# An antibody Fv against nuclear transport factor 2

The target was nuclear transport factor 2 from *Glarea lozoyensis*, possibly a single domain of it: MATHDYAELARQFTQAYYEFLNGDVYKLAGVYRDNSMLTFESDSFLGASSIVEHYNKQKVEGKVVVPATQDAQPSNDQGGVIVLVTGLIEIHTPDEVQSFKFSQVFQLLQDAQGFFVFNDVFKLVYG

The starting Fv, with VH and VL each numbered sequentially: VH: QVQLVQSGGGVVQPGRSLKLSCLASGYTFTDYFMNWVKQRPGRGLEWIGRIDPDNGEIHYNQDFKDRFTISRDKSKNTLYLQMNSLRPEDTAVYYCARNTGSAMADWGQGTLVTVSS VL: DIQMTQSPSTLSASVGDRVTITCKASENVAIYLSWYQQKPGKAPKLLIYGIILLHTGVPSRFSGSGSGTDFTLTISSLQPDDFATYYCGQSFLNTVTFGQGTKVEVK

Predicted structure:
């Protein structure tokens, strides 16, 4: 893969990813595999089903995940891409809007079905 | 040098059956998903289904699921399409194609099937 | 099922022209969008995968772009070898759907 193509690939991926995350979370099953791993605030989840179930349980009325920045670079010499996203989680209640900063790292690899998320690391950022 | 060599086509009467073959070489057969694609004369491409040759798992286009069966023989590096209860609208060129990633990067030469009375 | 709609159906062009072909998906297909070229009597040939990535051996005058549901194949300077029919295809969630095709023919 040409070096400059990884940035555009990552942009297209993150746009689709957060659309699914904020909407039909079960569509995310198409971007994970049985060997994918999520670390979410230090808790680990293995496999597409476990990861998607976790994100479904994270859905709360009024919650929107809002990506703000992203950067990407090659993660290996075989077409892998590492992507860093930062942004806000907004939780809307009748009285106020609370927001929390987050960071999320994806490692995209290619397999027989195409690009997929091999590693997913999500963490709230305090301070 | 990936090669997909197709065979098994011909002229058949409606209601009969036909089995198409796709012989693969130049790569590890079980490492890549394989597809069948139909193209009627003067028409576009229509996906029939895909098989994982390693474990035999198949995903079908629902329009074909009732009459068409995909299979493979790992010892012969061969992909098959069994077509039953053939109809005139099944007249088409049938392609086998190998995925590289999510795309069909390698294609056989095509096999013509003609269903006529 | 995800529907893929190409436009135009037919395009007349001259050598040297910039050609654009569009493809619209009925729903988000993530990055699982490819473009194929087919000449009469021949099997299709992969041009672009992952929306933007050129397949090995494909000339750099071909490029892909787009996002979400709207995608474009561009030929920057049409060559005699490029008169053909072009198909988009999506492969998200274990299904494959092709657009109906765009024939690029001599003006």
């Amino acid at each position: 893969m040409a070096t400059h193509d990884y940035a555009e690939l990552a942009r297209q991926f993150t746009q689709a990813y957060y659309e699914f995350l904020n909407g039909d979370v079960y569509k995310l099953a198409g971007v994970y595999r049985d060997n994918s791993m999520l670390t979410f605030e230090s808790d680990s989840f293995l496999g597409a089903s476990s990861i998607v179930e976790h994100y479904n349980k994270q859905k709360v009325e009024g919650k929107v995940v809002v990506p703000a920045t992203q950067d990407a670079q090659p993660s290996n010499d075989q077409g892998g891409v590492i992507v860093l996203v930062t942004g806000l989680i907004e939780i809307h209640t009748p009285d106020e809007v609370q927001s929390f900063k987050f960071s999320q790292v994806f490692q995209l690899l290619q397999d027989a079905q195409g690009f997929f998320v091999f590693n997913d690391v999500f963490k709230l950022v305090y301070g | 040098q990936v090669q997909l060599v197709q065979s098994g086509g011909g002229v058949v009467q409606p209601g009969r059956s036909l089995k198409l073959s796709c012989l693969a070489s130049g790569y590890t057969f079980t490492d890549y998903f394989m597809n069948w694609v139909k193209q009627r004369p003067g028409r576009g491409l229509e996906w029939i289904g895909r098989i994982d040759p390693d474990n035999g798992e198949i995903h079908y286009n629902q329009d074909f699921k009732d009459r068409f069966t995909i299979s493979r023989d790992k010892s012969k590096n061969t992909l098959y399409l069994q077509m039953n209860s053939l109809r005139p609208e099944d007249t088409a060129v049938y392609y086998c194609a190998r995925n590289t990633g999510s795309a069909m990067a390698d294609w056989g030469q095509g096999t013509l099937v003609t269903v006529s009375s | 099922d995800i529907q893929m709609t190409q436009s135009p159906s037919t395009l007349s062009a001259s050598v040297g022209d910039r050609v654009t072909i569009t493809c619209k998906a009925s729903e988000n297909v993530a990055i699982y969008l490819s473009w194929y070229q087919q000449k009469p009597g021949k099997a299709p040939k992969l041009l672009i995968y992952g929306i933007i990535l050129l397949h090995t051996g494909v000339p750099s005058r071909f490029s892909g772009s787009g996002s979400g549901t709207d995608f474009t194949l561009t030929i920057s300077s049409l060559q005699p070898d490029d008169f053909a029919t072009y198909y988009c295809g999506q492969s998200f969630l274990n299904t494959v759907t092709f657009g109906q095709g765009t024939k690029v023919e001599v003006k």

Nothing here was measured experimentally; structures and binding effects alike were computational predictions.

## 1. VL L93I

We began in CDR-L3, where VL Leu93 lay against target Lys27. After L93I, the modelled interface was plausibly less stable, so the starting design remained the parent. The isoleucine kept Lys27 and also reached target Gly30, so the contacts alone did not explain the result. Branching next to the backbone may have suited this loop poorly.

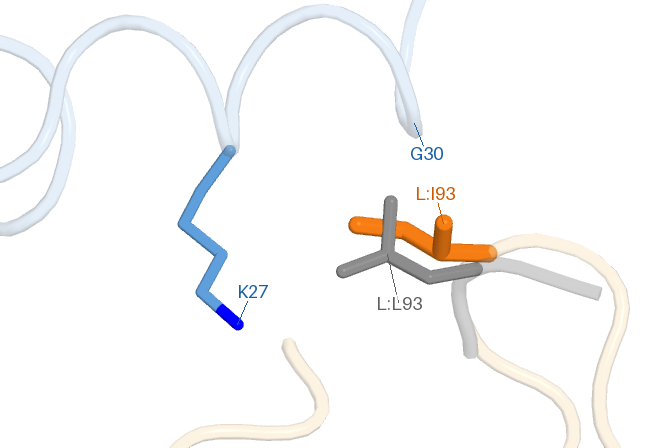
VL L93I with target Lys27 and Gly30, showing the old side chain in gray, the new one in orange and target residues in blue. These views use one predicted model apiece and draw its polar contacts as dashes; the description keeps to bonds found in a majority of the models.

## 2. VL F92L

Next door, VL Phe92 rested on target Phe20, Lys27 and Gly30. With leucine in its place, the binder was predicted to bind worse, and phenylalanine stayed. The variant could not be placed reliably on the target. Leucine is also hydrophobic, but perhaps this patch needed the reach and flat face of a ring.

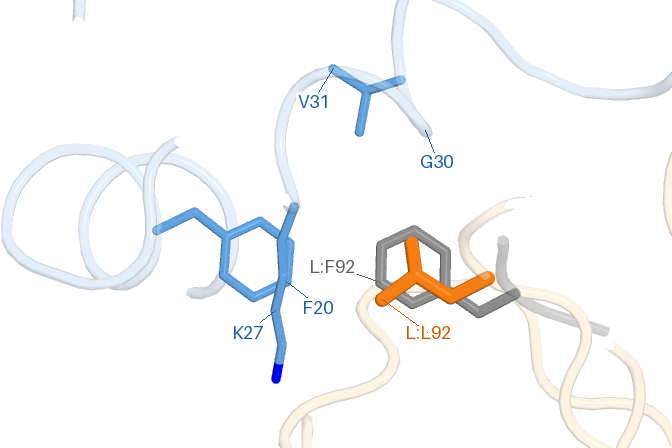
VL F92L with target Phe20, Lys27, Gly30 and Val31.

## 3. VH F33W

Over in CDR-H1, VH Phe33 leaned on Gln113, in a loop of the target. Given F33W, the variant was expected to surpass the parent in binding, and it became the new parent. Tryptophan met the same glutamine. What had changed? Probably the larger indole offered that side chain a broader surface to lie on.

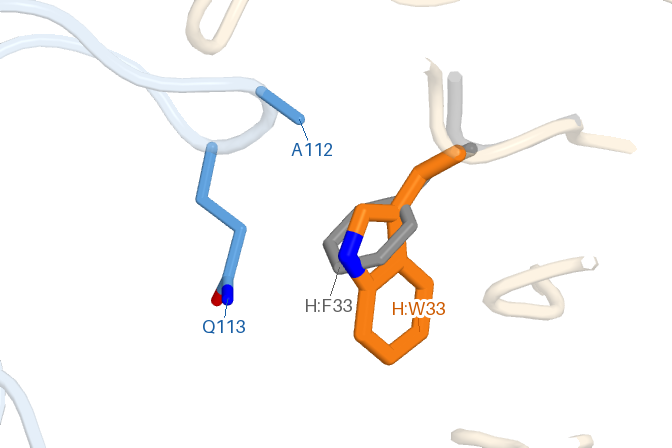
VH F33W with target Ala112 and Gln113.

## 4. VH W33Y

The following replacement put tyrosine where VH Trp33 now met target Gln113. The predicted interface was much less stable, and tryptophan was retained. No dependable binding pose emerged. Being aromatic was evidently not enough: tyrosine gave up the indole's breadth and may also have put a hydroxyl where it had no partner.

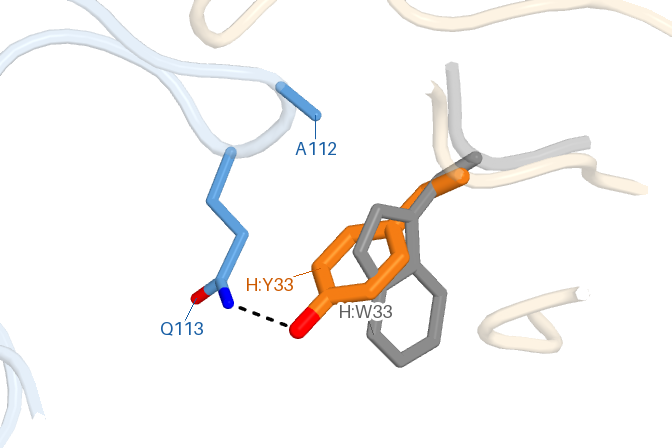
VH W33Y with target Ala112 and Gln113.

## 5. VL I31F

VL Ile31, in CDR-L1, nestled among target Leu9, Gln12 and Phe13 on a helix and Phe115 on a strand. As for I31F, the binder ended up binding far worse in the prediction, so isoleucine stayed. The pose was too uncertain for us to read contacts from it. A rigid ring may simply have been too bulky for this largely hydrophobic niche.

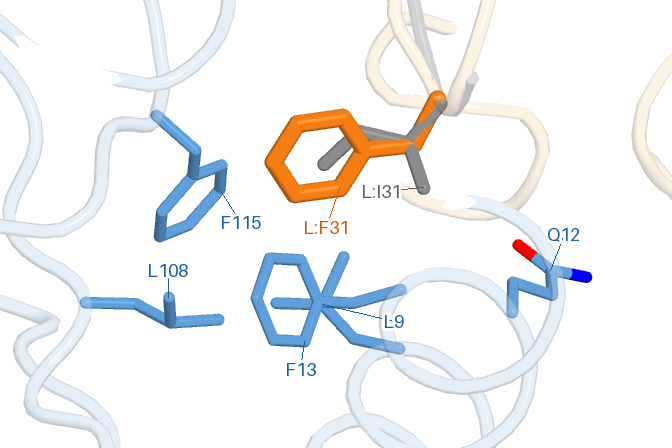
VL I31F with target Leu9, Gln12, Phe13, Leu108 and Phe115.

## 6. VH G101T

In CDR-H3, VH Gly101 only grazed the target loop from Asp111 to Gly114. The G101T variant was expected to outdo the parent, and it was carried forward with Trp33. Threonine settled against target Gln110, while neighbouring VH Ser102 came to rest on target Gln113. A small side chain plausibly filled unused space and steadied a loop that glycine had left flexible.

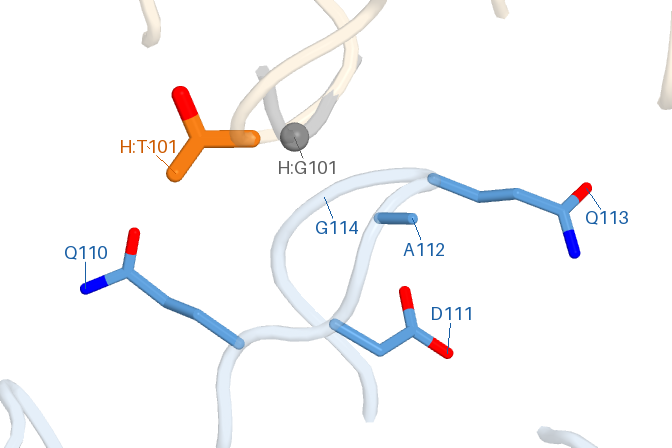
VH G101T with target Gln110, Asp111, Ala112, Gln113 and Gly114.

## 7. VH Y32F

VH Tyr32, in CDR-H1, just brushed target Ala112. After Y32F removed its hydroxyl, the modelled interface was plausibly about as stable as before, and the parent was unchanged. Phenylalanine made no lasting contact, and VH Ser102 slipped off target Gln113. Apparently neither that contact nor the hydroxyl contributed much in this parent.

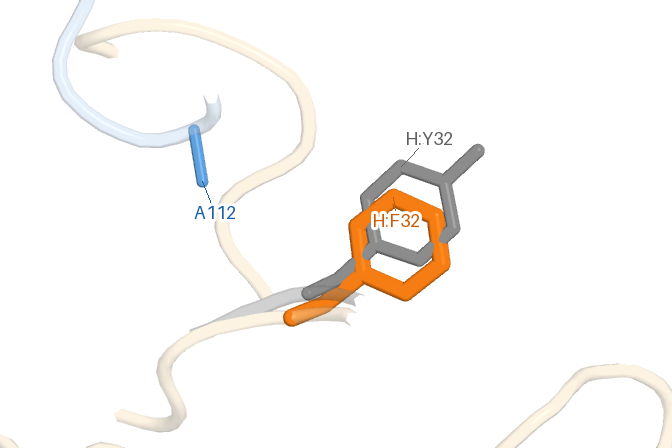
VH Y32F with target Ala112.

## 8. VL F92I

We returned to VL Phe92, which spanned target Phe20, Lys27 and Gly30. With F92I, predicted binding was far worse, and the replacement was dropped. Isoleucine held on to Phe20 alone. VL Leu93 picked up target Ala29 and VL Asn94 hydrogen-bonded to target Gln113, while VH Ser102 lost its contact there. The rearrangement seemingly could not make up for the ring's coverage of Lys27 and Gly30.

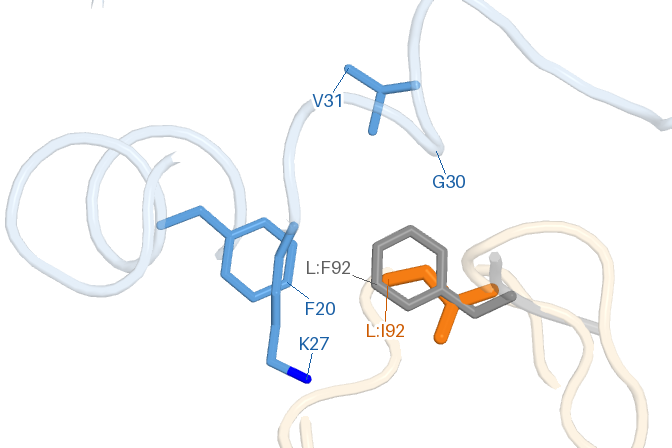
VL F92I with target Phe20, Lys27, Gly30 and Val31.

## 9. VL L93Q

Here glutamine replaced VL Leu93, which had lain along target Lys27. The variant was expected to fall short of the parent in binding, so leucine stayed. Glutamine merely skimmed target Tyr26, Lys27 and Gly30, and VH Ser102 again left target Gln113. Remember that lysine has a long hydrocarbon stem, which leucine probably covered better than a polar amide could.

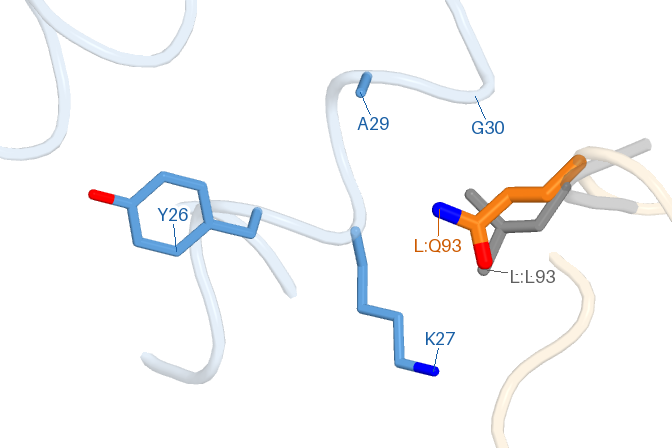
VL L93Q with target Tyr26, Lys27, Ala29 and Gly30.

## 10. VH S102D

Back in CDR-H3, VH Ser102 sat against target Gln113. After S102D, the computed interface was plausibly more stable, and aspartate joined Trp33 and Thr101 in the parent. Aspartate itself made only glancing contact with target Gln113 and Gly114, but VH Tyr32 now pressed on target Ala112. No salt bridge appeared, so the benefit may have been indirect, through the way the VH loops sat.

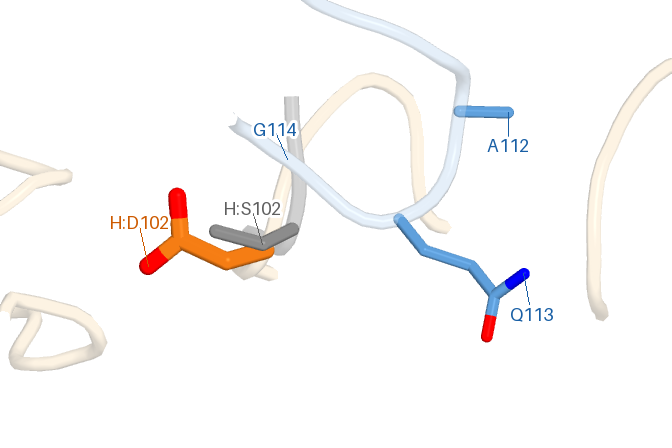
VH S102D with target Ala112, Gln113 and Gly114.

## 11. VL L53F

In CDR-L2, VL Leu53 touched target Met1, Asp5 and Phe115. With L53F, the binder was predicted to bind about as well as before, and the parent kept its leucine. Phenylalanine preserved those contacts and added target Leu9, while VL Ser67 gained a hydrogen bond to target Gln15. This site seemed to have room for a ring without rewarding it.

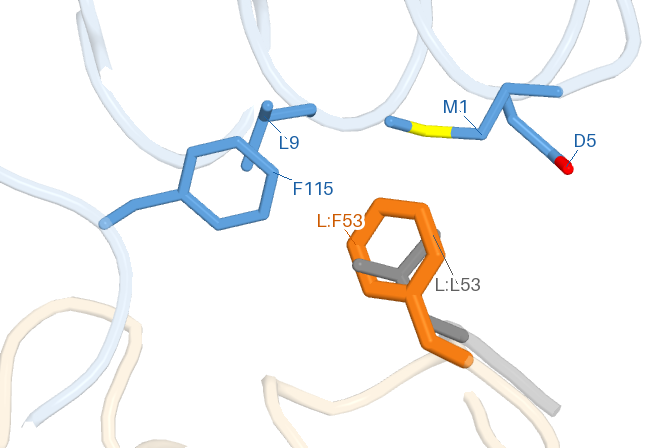
VL L53F with target Met1, Asp5, Leu9 and Phe115.

## 12. VH N99S

VH Asn99, in CDR-H3, was only lightly in touch with target Ala112. Given N99S, the variant was expected to trail the parent, and asparagine was kept. Serine touched Ala112 just as lightly, so the contacts offered no explanation. Asparagine might have helped to shape its own loop.

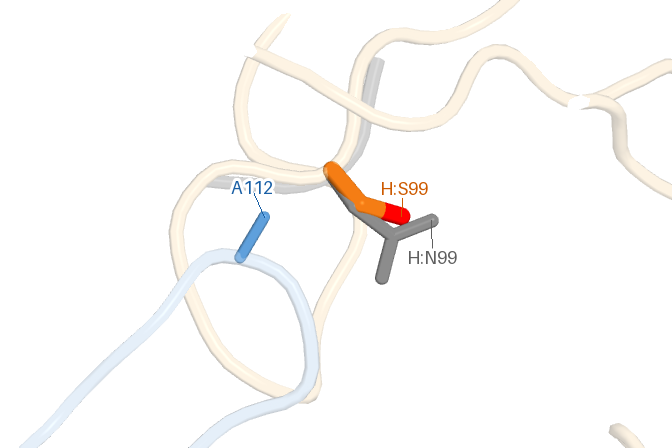
VH N99S with target Ala112.

## 13. VL F92L

Leucine was tried again in place of VL Phe92, which covered target Phe20, Lys27 and Gly30, now in the parent with the VH replacements. The modelled interface was again less stable, and phenylalanine stayed. This time we had a pose to inspect: leucine reached only Phe20, while VL Leu93 gained target Ala29 and VL Asn94 hydrogen-bonded to target Gln113. That echoed isoleucine, suggesting that neither aliphatic side chain could span the patch.

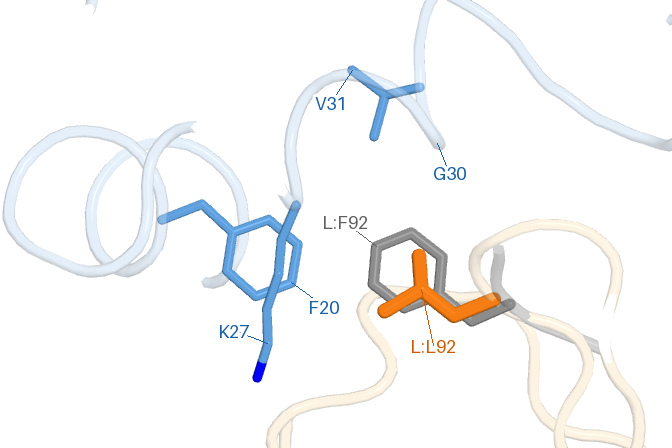
VL F92L with target Phe20, Lys27, Gly30 and Val31.

## 14. VH D102H

VH Asp102 hovered at the edge of target Gln113 and Gly114. As for D102H, predicted binding ended up far worse, and aspartate remained. Histidine lay against Gly114, VH Asn99 hydrogen-bonded to the backbone of target Ala112, and VL Tyr32 leaned on target Phe115. But VH Tyr32 lost its hold on Ala112. The bulkier ring may have shifted the VH loops, or the negative charge may have mattered; this variant could not separate the two.

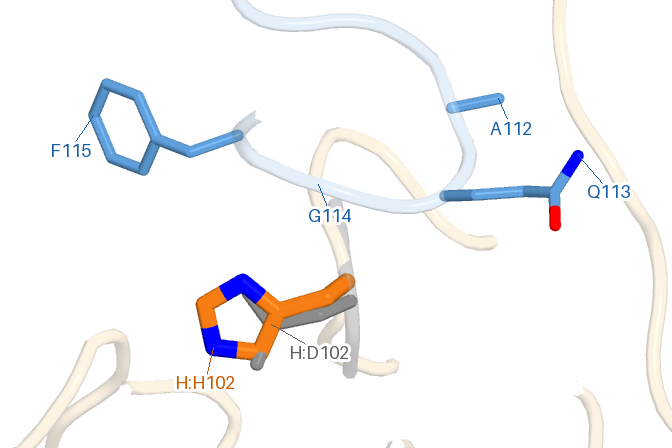
VH D102H with target Ala112, Gln113, Gly114 and Phe115.

## 15. VH T101Y

In this parent, VH Thr101 made only faint contact along target Gln110 to Gly114. The T101Y variant was expected to bind less well than the parent, so threonine was kept. Tyrosine rested on Gln110, VH Asp102 moved onto target Gly114, and VL Ser67 hydrogen-bonded to target Gln15, while VH Tyr32 came away from target Ala112. Perhaps there was room for a small side chain here, but a large one pushed its neighbours aside.

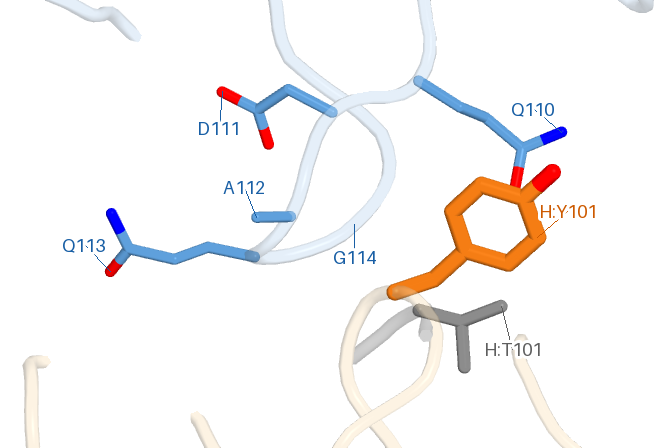
VH T101Y with target Gln110, Asp111, Ala112, Gln113 and Gly114.

## 16. VL Y32G

VL Tyr32, in CDR-L1, formed a hydrogen bond with the backbone of target Phe115. After Y32G, the predicted interface was much less stable, and tyrosine stayed. Glycine had no persistent contact. VH Asn99 packed against target Ala112 and hydrogen-bonded to its backbone, and VH Asp102 met target Gly114, but VH Tyr32 lost Ala112. The replacement probably removed an anchor, although the hydrogen bond, the ring and some backbone rigidity all went together.

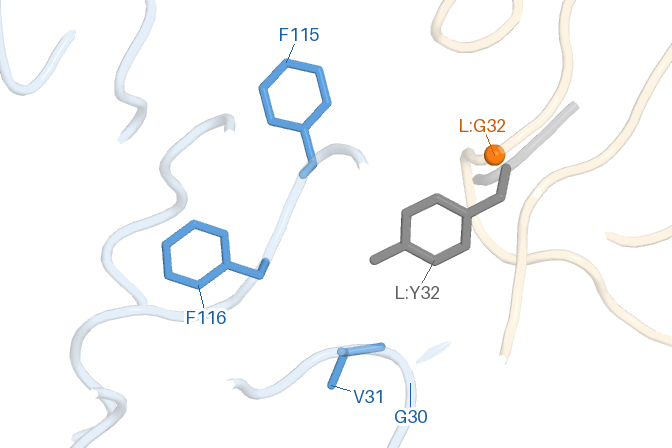
VL Y32G with target Gly30, Val31, Phe115 and Phe116.

## What the predictions favored

The best design carried VH F33W/G101T/S102D and an unchanged VL. It was predicted to bind far better than the starting design, and its interface was modelled with confidence.

Its sequence was: VH: QVQLVQSGGGVVQPGRSLKLSCLASGYTFTDYWMNWVKQRPGRGLEWIGRIDPDNGEIHYNQDFKDRFTISRDKSKNTLYLQMNSLRPEDTAVYYCARNTTDAMADWGQGTLVTVSS VL: DIQMTQSPSTLSASVGDRVTITCKASENVAIYLSWYQQKPGKAPKLLIYGIILLHTGVPSRFSGSGSGTDFTLTISSLQPDDFATYYCGQSFLNTVTFGQGTKVEVK

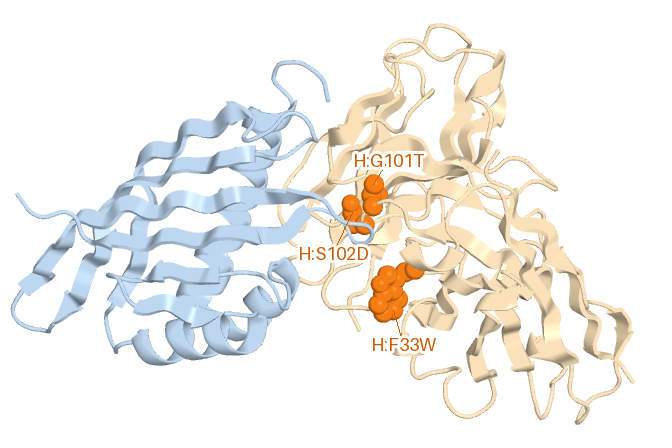
The final complex, with the target in pale blue, the binder in pale orange and the side chains that differ from the start as orange spheres.

So what did this target want? Most of the modelled interface belonged to VL. The predictions favored a compact hydrophobic isoleucine at VL 31, against target Gln12, Phe13 and Phe115, and a tyrosine at VL 32, hydrogen-bonded to the Phe115 backbone. They favored phenylalanine at VL 92, across target Phe20, Lys27 and Gly30, with leucine at VL 93 along Lys27. VL 53 accepted leucine or phenylalanine.

Other VL contacts were never varied, so their worth remained untested. Glu27 formed a salt bridge with target Lys27, while Asn28 and the Gly66 backbone hydrogen-bonded to target Glu19 and Gln12, respectively. Ile51 and Ile52 lay along the target's first helix.

The predicted gains came from VH, facing target Gln110 to Gly114. There the models preferred a broad tryptophan at VH 33, a small threonine at 101 and aspartate at 102, with asparagine retained at 99.

The predictions argued against phenylalanine at VL 31, glycine at VL 32, aliphatic residues at VL 92, and isoleucine or glutamine at VL 93. In VH, they disfavored tyrosine at 33, serine at 99 and the rings tried at 101 and 102. They also cautioned against judging a variant by its new contacts, since several gained contacts and were still predicted to bind worse.